# A nanobody against 5-hydroxyisourate hydrolase

A phenylalanine sits on a loop of 5-hydroxyisourate hydrolase from Actinomycetes, offering its aromatic ring to a binder. Our nanobody covers this ring and the neighbouring strands. Every structure and every change in binding here is computed, not measured.

Target: MPHLTTHVLDAGSGRPAAGVGVTLRTAAGEVLATGETDADGRTGLGPDVLPRGDLELRFDTGAYHRASGTPTFHPYVVVAFSVTGTGHLHVPLLLSPFAYSTYRGS

Starting nanobody: QVKLEESGGGSVQTGGSLRLTCAASGRTDSILFMGWFRQAPGKEREFVSGIIVSNGATGYADSVKGRFTISRDNAKNTVDLQMNSLKPEDTAIYYCAAVVLFREGGEPELKMYWGQGTQVTVSS

Here is the predicted structure of the unmutated complex.
């Protein structure tokens, strides 16, 4: 099982957000992994053990919305989170036409 | 499970008003989003308006801004759509939707639930 997982749901379409590009980076900008959400809006990425410190998960939601012809205010979404241990992390994203939401999933 | 039940649809003339209500029941304590979508004959379902439960933020499709108002009653888990200055183009089946976070059975999951829909008809 990948150490970091995400799930993206698009409330604007009422469906999982498939094909969203996702990039995991350190706060300093080092790319640790990339991925793309599957048909269920899910992907897992990253090394077996994440480095401690602050990481960023970037969702290429602008490209996703452009592919579907949907106007968007947010060109992409970045969720920052702190890694303090070695346990599994789930970083979900709820998209809507006017907002996005995230919460600790683990 | 979450169930959504719409009410308040009907027929009105151009310029009229209607108020739709969606009542959520079941496991409602983990609802993150409630909103309204509509589907006109021969068209795809489209977003109309929504509200983020945690902070009350609202949004509207451009075609309804200034005419429709969404509001939520936290105590009753209902969401209302006040529709003013209705146009024939607003004729559609209106669906309530909710996004729910389930925390059972492993990783938490986001699921979207739909009501059965209520017809709104606006005559010229």

Numbering is sequential along each chain. The nanobody's CDR2 meets that ring, the target's Phe98, while CDR3 lies over the target's Leu9 and Leu94 and reaches its Arg42. Each trial mutates the baseline, the best design so far.

## Trial 1: arginine in place of Lys111

How would you characterise binding with arginine in place of the nanobody's Lys111?

Result: Predicted binding is essentially unchanged. Both positively charged side chains only graze the target's Leu9, so this CDR3 position probably contributes little. The baseline stays.

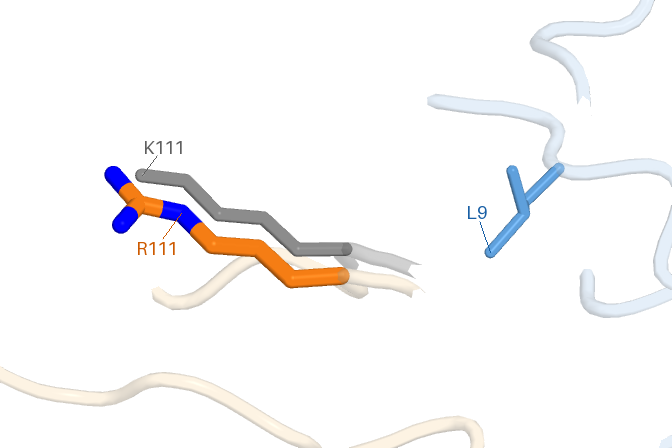
Arginine (orange) in place of Lys111 (gray), with the target's Leu9 (blue). Only one of the repeated predictions is pictured each time, with dashes for its possible hydrogen bonds; the description keeps to bonds found in a majority of the models.

## Trial 2: leucine in place of Gly59

What does leucine in place of Gly59, in CDR2, do to binding?

Result: It erodes predicted binding. Glycine just brushes the target's Phe98. With leucine the complex cannot be placed reliably, so crowding is only a guess. Glycine stays.

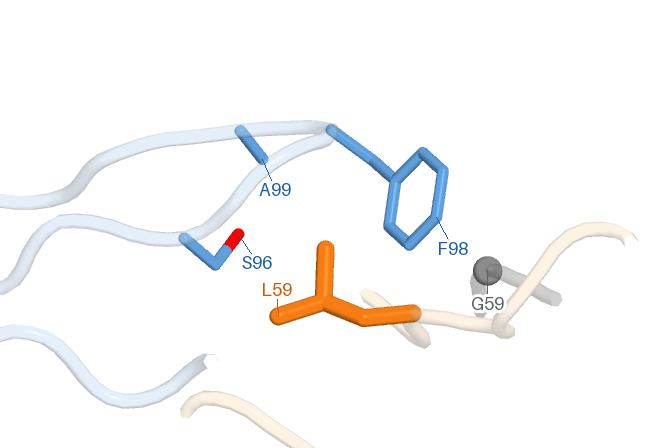
Leucine in place of Gly59, with the target's Ser96, Phe98 and Ala99.

## Trial 3: serine in place of Thr58

Does serine in place of CDR2's Thr58 retain, exceed or fall short of baseline binding?

Result: It is predicted to retain it. Either residue hardly meets the target's Phe98, so threonine's methyl group seems dispensable. The baseline stands.

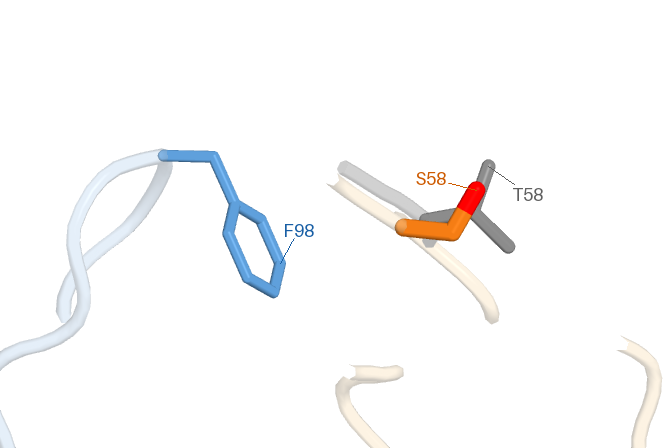
Serine in place of Thr58, with the target's Phe98.

## Trial 4: isoleucine in place of Gly59

Should we consider isoleucine in place of the nanobody's Gly59 a downgrade?

Result: Yes, a predicted downgrade. As with leucine, glycine's light touch on the target's Phe98 gives way to an uncertain arrangement, leaving no dependable contacts to interpret. We keep glycine.

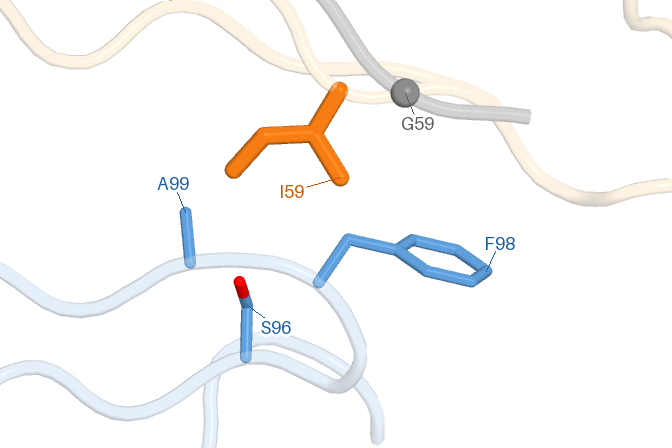
Isoleucine in place of Gly59, with the target's Ser96, Phe98 and Ala99.

## Trial 5: phenylalanine in place of Ile52

Is binding preserved with phenylalanine in place of CDR2's Ile52?

Result: Preserved and improved, by prediction. Isoleucine rests on the target's Phe98 and Ala99; phenylalanine also reaches Leu94, Ser96, Tyr100 and Ser101. The broad ring plausibly covers this largely nonpolar patch better.

Elsewhere, the nanobody's Phe37 gains the target's Ser13 and Gly14, while its Phe33, Phe47 and Met112 each give up some packing. Phe52 joins the baseline.

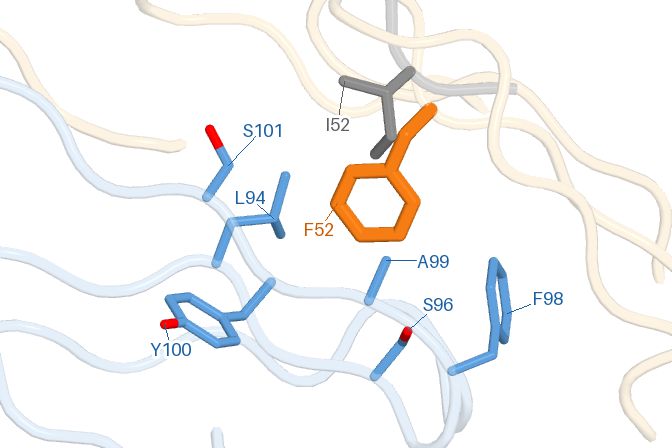
Phenylalanine in place of Ile52, with the target's Leu94, Ser96 and Phe98 through Ser101.

## Trial 6: serine in place of Pro108, aspartate in place of Glu109

How does binding fare with serine in place of Pro108 and aspartate in place of Glu109, both in CDR3?

Result: Predicted binding improves. Serine keeps proline's packing on the target's Gly105 and adds a hydrogen bond between their backbones; proline has no amide hydrogen to donate. Aspartate keeps glutamate's salt bridge to the target's Arg42, hydrogen-bonds to His7 and His90, and packs against His7. We cannot divide the credit, and both mutations carry forward.

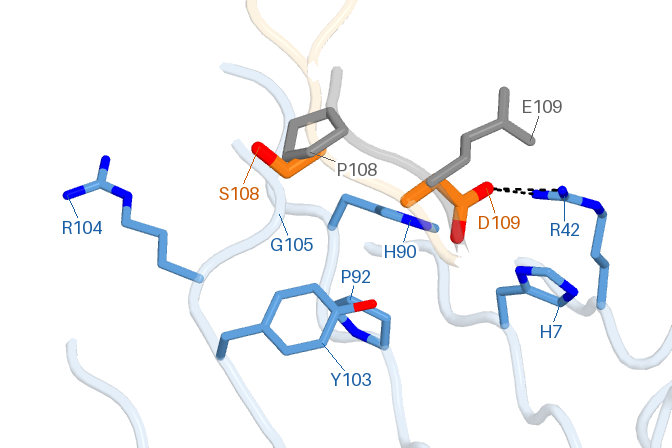
Serine and aspartate in place of Pro108 and Glu109, with target residues including His7, Arg42, His90 and Gly105.

## Trial 7: alanine in place of Gly59

How does alanine in place of the nanobody's Gly59 change binding?

Result: It wears predicted binding down. Alanine presses on the target's Phe98, which glycine only skims, but the nanobody's Phe52 loses the target's Tyr100. Even a methyl group may be too much here, so glycine remains.

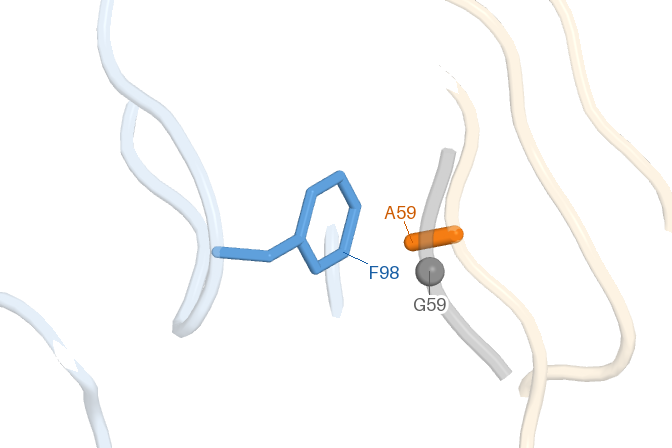
Alanine in place of Gly59, with the target's Phe98.

## Trial 8: serine in place of Asp109

Does serine in place of CDR3's Asp109 match, beat or trail the baseline?

Result: It trails in predicted binding. Short, neutral serine only grazes the target's Arg42 and Tyr103. Losing the salt bridge and the hydrogen bonds to the target's His7 and His90 is the likely cost. Aspartate stays.

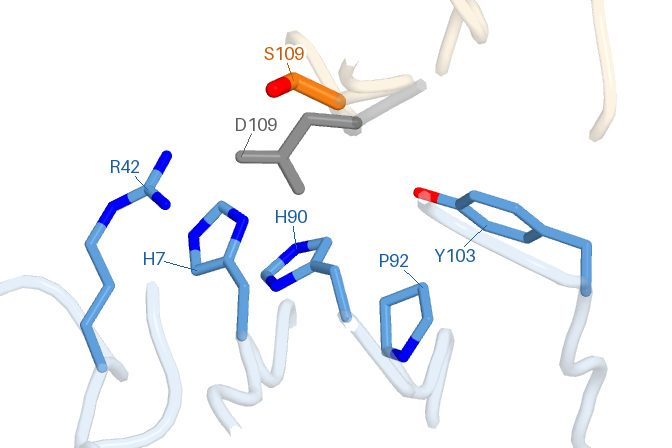
Serine in place of Asp109, with the target's His7, Arg42, His90, Pro92 and Tyr103.

## Trial 9: valine in place of Ala57

Is valine in place of CDR2's Ala57 a step down?

Result: No, essentially a lateral move in the prediction. Alanine skims the target's Phe98 and Ala99, whereas valine settles against Phe98. The nanobody's Met112 gains the target's Leu9, but its Phe52 loses Tyr100. These changes may cancel, and the baseline holds.

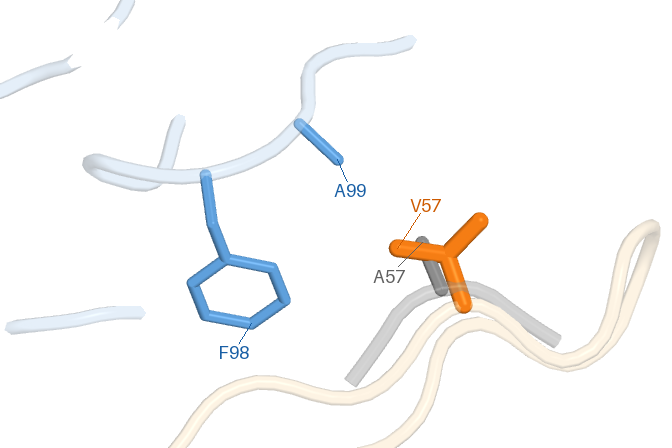
Valine in place of Ala57, with the target's Phe98 and Ala99.

## Trial 10: lysine in place of Ser108

Does binding survive lysine in place of CDR3's Ser108?

Result: It survives and is predicted to improve. Both residues lie against the target's Gly105 and form the same backbone hydrogen bond, so the contacts do not explain the gain. Lys108 enters the baseline.

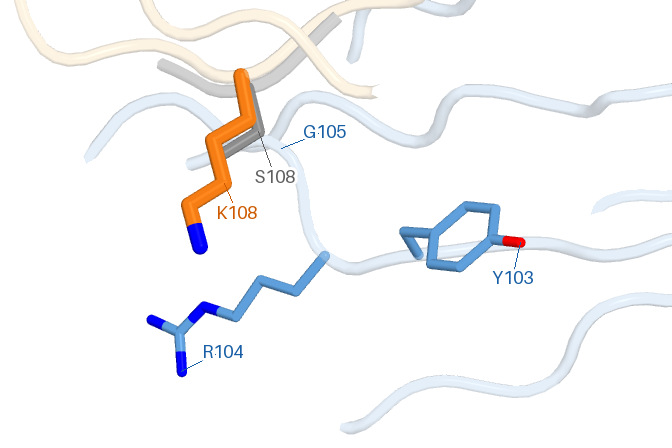
Lysine in place of Ser108, with the target's Tyr103, Arg104 and Gly105.

## Trial 11: proline in place of Leu110

How would you describe binding with proline in place of CDR3's Leu110?

Result: Predicted binding is severely impaired. Leucine nestles among the target's Leu9, Pro92, Leu93 and Leu94; proline reaches only His7 and Leu9. The nanobody's Asp109 also loses its hydrogen bond to the target's His7, though Glu107 gains one to Thr5. Proline probably underfills the hydrophobic patch and may distort the loop. Leucine stays.

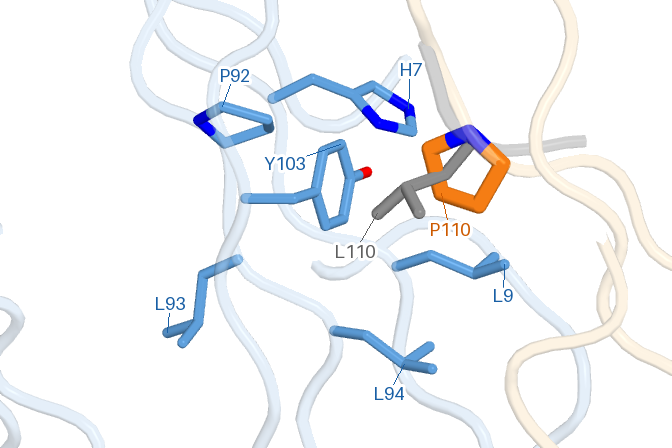
Proline in place of Leu110, with the target's His7, Leu9, Pro92, Leu93, Leu94 and Tyr103.

## Trial 12: leucine in place of both Gly50 and Thr58

What happens to binding with leucine in place of both Gly50 and Thr58 in CDR2?

Result: Predicted binding erodes sharply. Both original residues just brush the target's Phe98. Leu58 does likewise, while Leu50 presses against the target's Ala11 and Phe98. Added contact need not mean a better fit, though we cannot blame either mutation alone. Neither is kept.

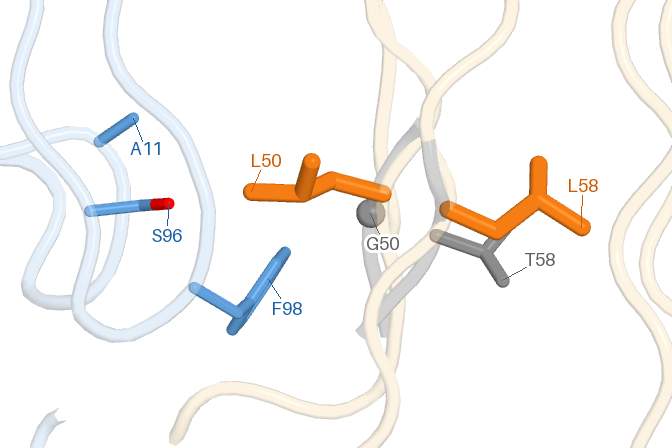
Leucines in place of Gly50 and Thr58, with the target's Ala11, Ser96 and Phe98.

## Trial 13: arginine in place of Gly59, glutamine in place of Lys108

With arginine in place of the nanobody's Gly59 and glutamine in place of its Lys108, is baseline binding retained, exceeded or missed?

Result: The prediction falls far short. Glutamine keeps lysine's contacts with the target's Gly105 and adds a hydrogen bond to the Arg104 backbone. Arginine leans on the target's Phe98, while the nanobody's Phe47 and Phe52 both lose that ring and Phe52 loses Tyr100 too. Earlier trials make arginine the suspect, but this pair cannot prove it. Both are dropped.

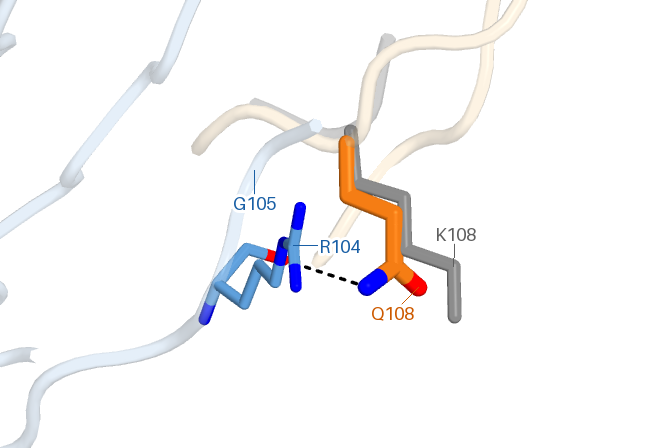
Glutamine in place of Lys108, with the target's Arg104 and Gly105.

## Trial 14: asparagine in place of Asp109

Does asparagine in place of CDR3's Asp109 count as a downgrade?

Result: Yes, predicted binding declines. Asparagine still hydrogen-bonds to the target's His90 but loses His7 and the Arg42 salt bridge. Other contacts shift too: the nanobody's Lys108 gains the target's Tyr103 as Leu32 loses it. Since asparagine is about aspartate's size, the negative charge appears to matter. We keep aspartate.

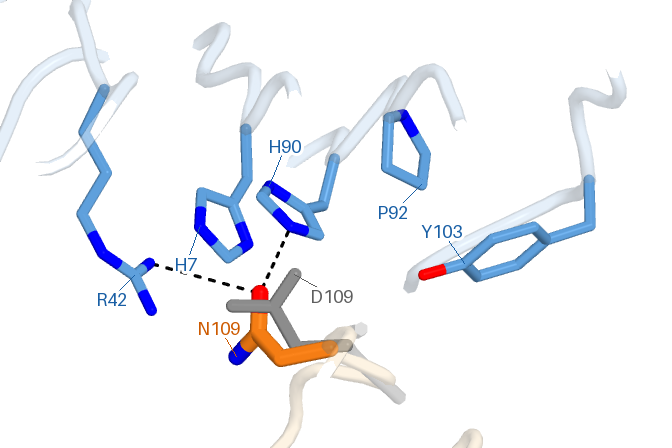
Asparagine in place of Asp109, with the target's His7, Arg42, His90, Pro92 and Tyr103.

## Trial 15: threonine in place of Gly50

Is binding maintained with threonine in place of CDR2's Gly50?

Result: No, predicted binding is greatly reduced. Threonine, like glycine, hardly meets the target's Phe98, yet the nanobody's Phe52 loses that ring and its Leu32 loses the target's Leu94. A side chain here may displace its neighbours, which would also fit trial 12. Glycine stays.

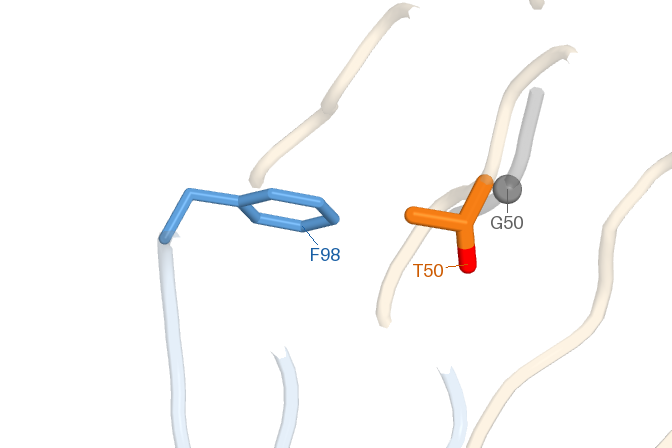
Threonine in place of Gly50, with the target's Phe98.

## Trial 16: tryptophan in place of Phe33

How would you characterise binding with tryptophan in place of CDR1's Phe33?

Result: Predicted binding is impaired. Both rings rest on the target's Ala11, so the larger one gains nothing, and the nanobody's Phe47 loses the target's Phe98, perhaps through crowding. Phenylalanine remains.

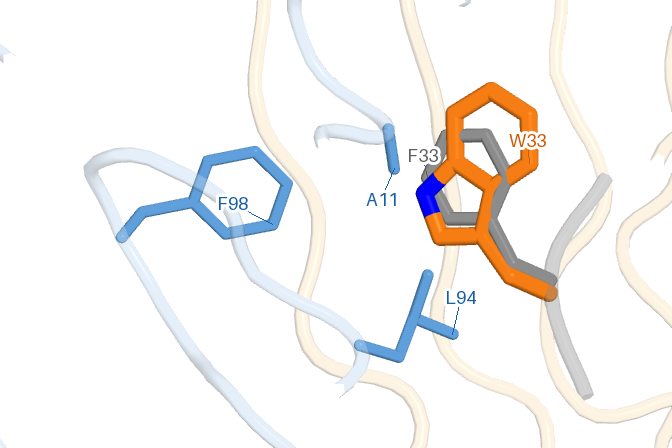
Tryptophan in place of Phe33, with the target's Ala11, Leu94 and Phe98.

## Trial 17: aspartate in place of Lys108

What does aspartate in place of CDR3's Lys108 do to binding?

Result: It weakens predicted binding. The packing and backbone hydrogen bond with the target's Gly105 persist, so the contacts offer no explanation. Lysine outdoing both serine and aspartate hints at a preference for length or positive charge. Lysine stays.

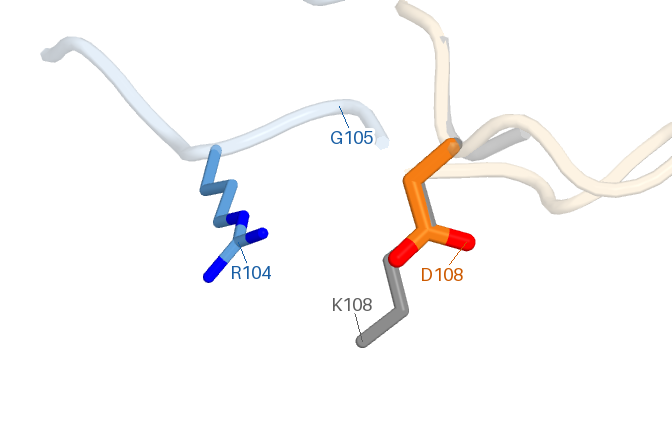
Aspartate in place of Lys108, with the target's Arg104 and Gly105.

## What does this target want from a binder?

The best design comes from trial 10 and carries Phe52, Lys108 and Asp109. Its predicted binding is far better than the starting nanobody's, and its interface is modelled with confidence.

Final nanobody: QVKLEESGGGSVQTGGSLRLTCAASGRTDSILFMGWFRQAPGKEREFVSGIFVSNGATGYADSVKGRFTISRDNAKNTVDLQMNSLKPEDTAIYYCAAVVLFREGGEKDLKMYWGQGTQVTVSS

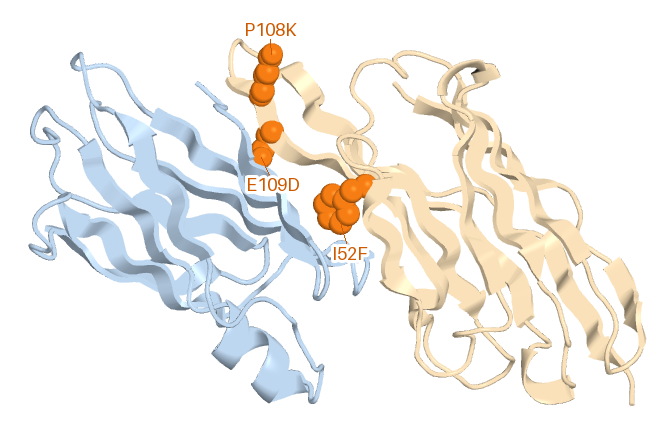
The final complex, with the target pale blue, the nanobody pale orange and the changed side chains as orange spheres.

The predictions favor an aromatic ring at binder position 52, spanning the target's Leu94, Ser96, Phe98, Ala99 and Tyr100, and leucine at 110, covering Leu9 and Pro92 through Leu94. They favor aspartate at binder position 109, engaging the target's Arg42, His7 and His90, and lysine at 108, backbone to backbone with Gly105. The nanobody's framework residues Phe37, Phe47 and Trp114 add packing along the target's Gly12 to Gly14.

Modest changes at binder positions 57, 58 and 111 make little predicted difference. The predictions argue against tryptophan at 33, aspartate at 108, a neutral residue at 109, proline at 110 and, near the target's Phe98, giving up the binder's glycines at 50 and 59.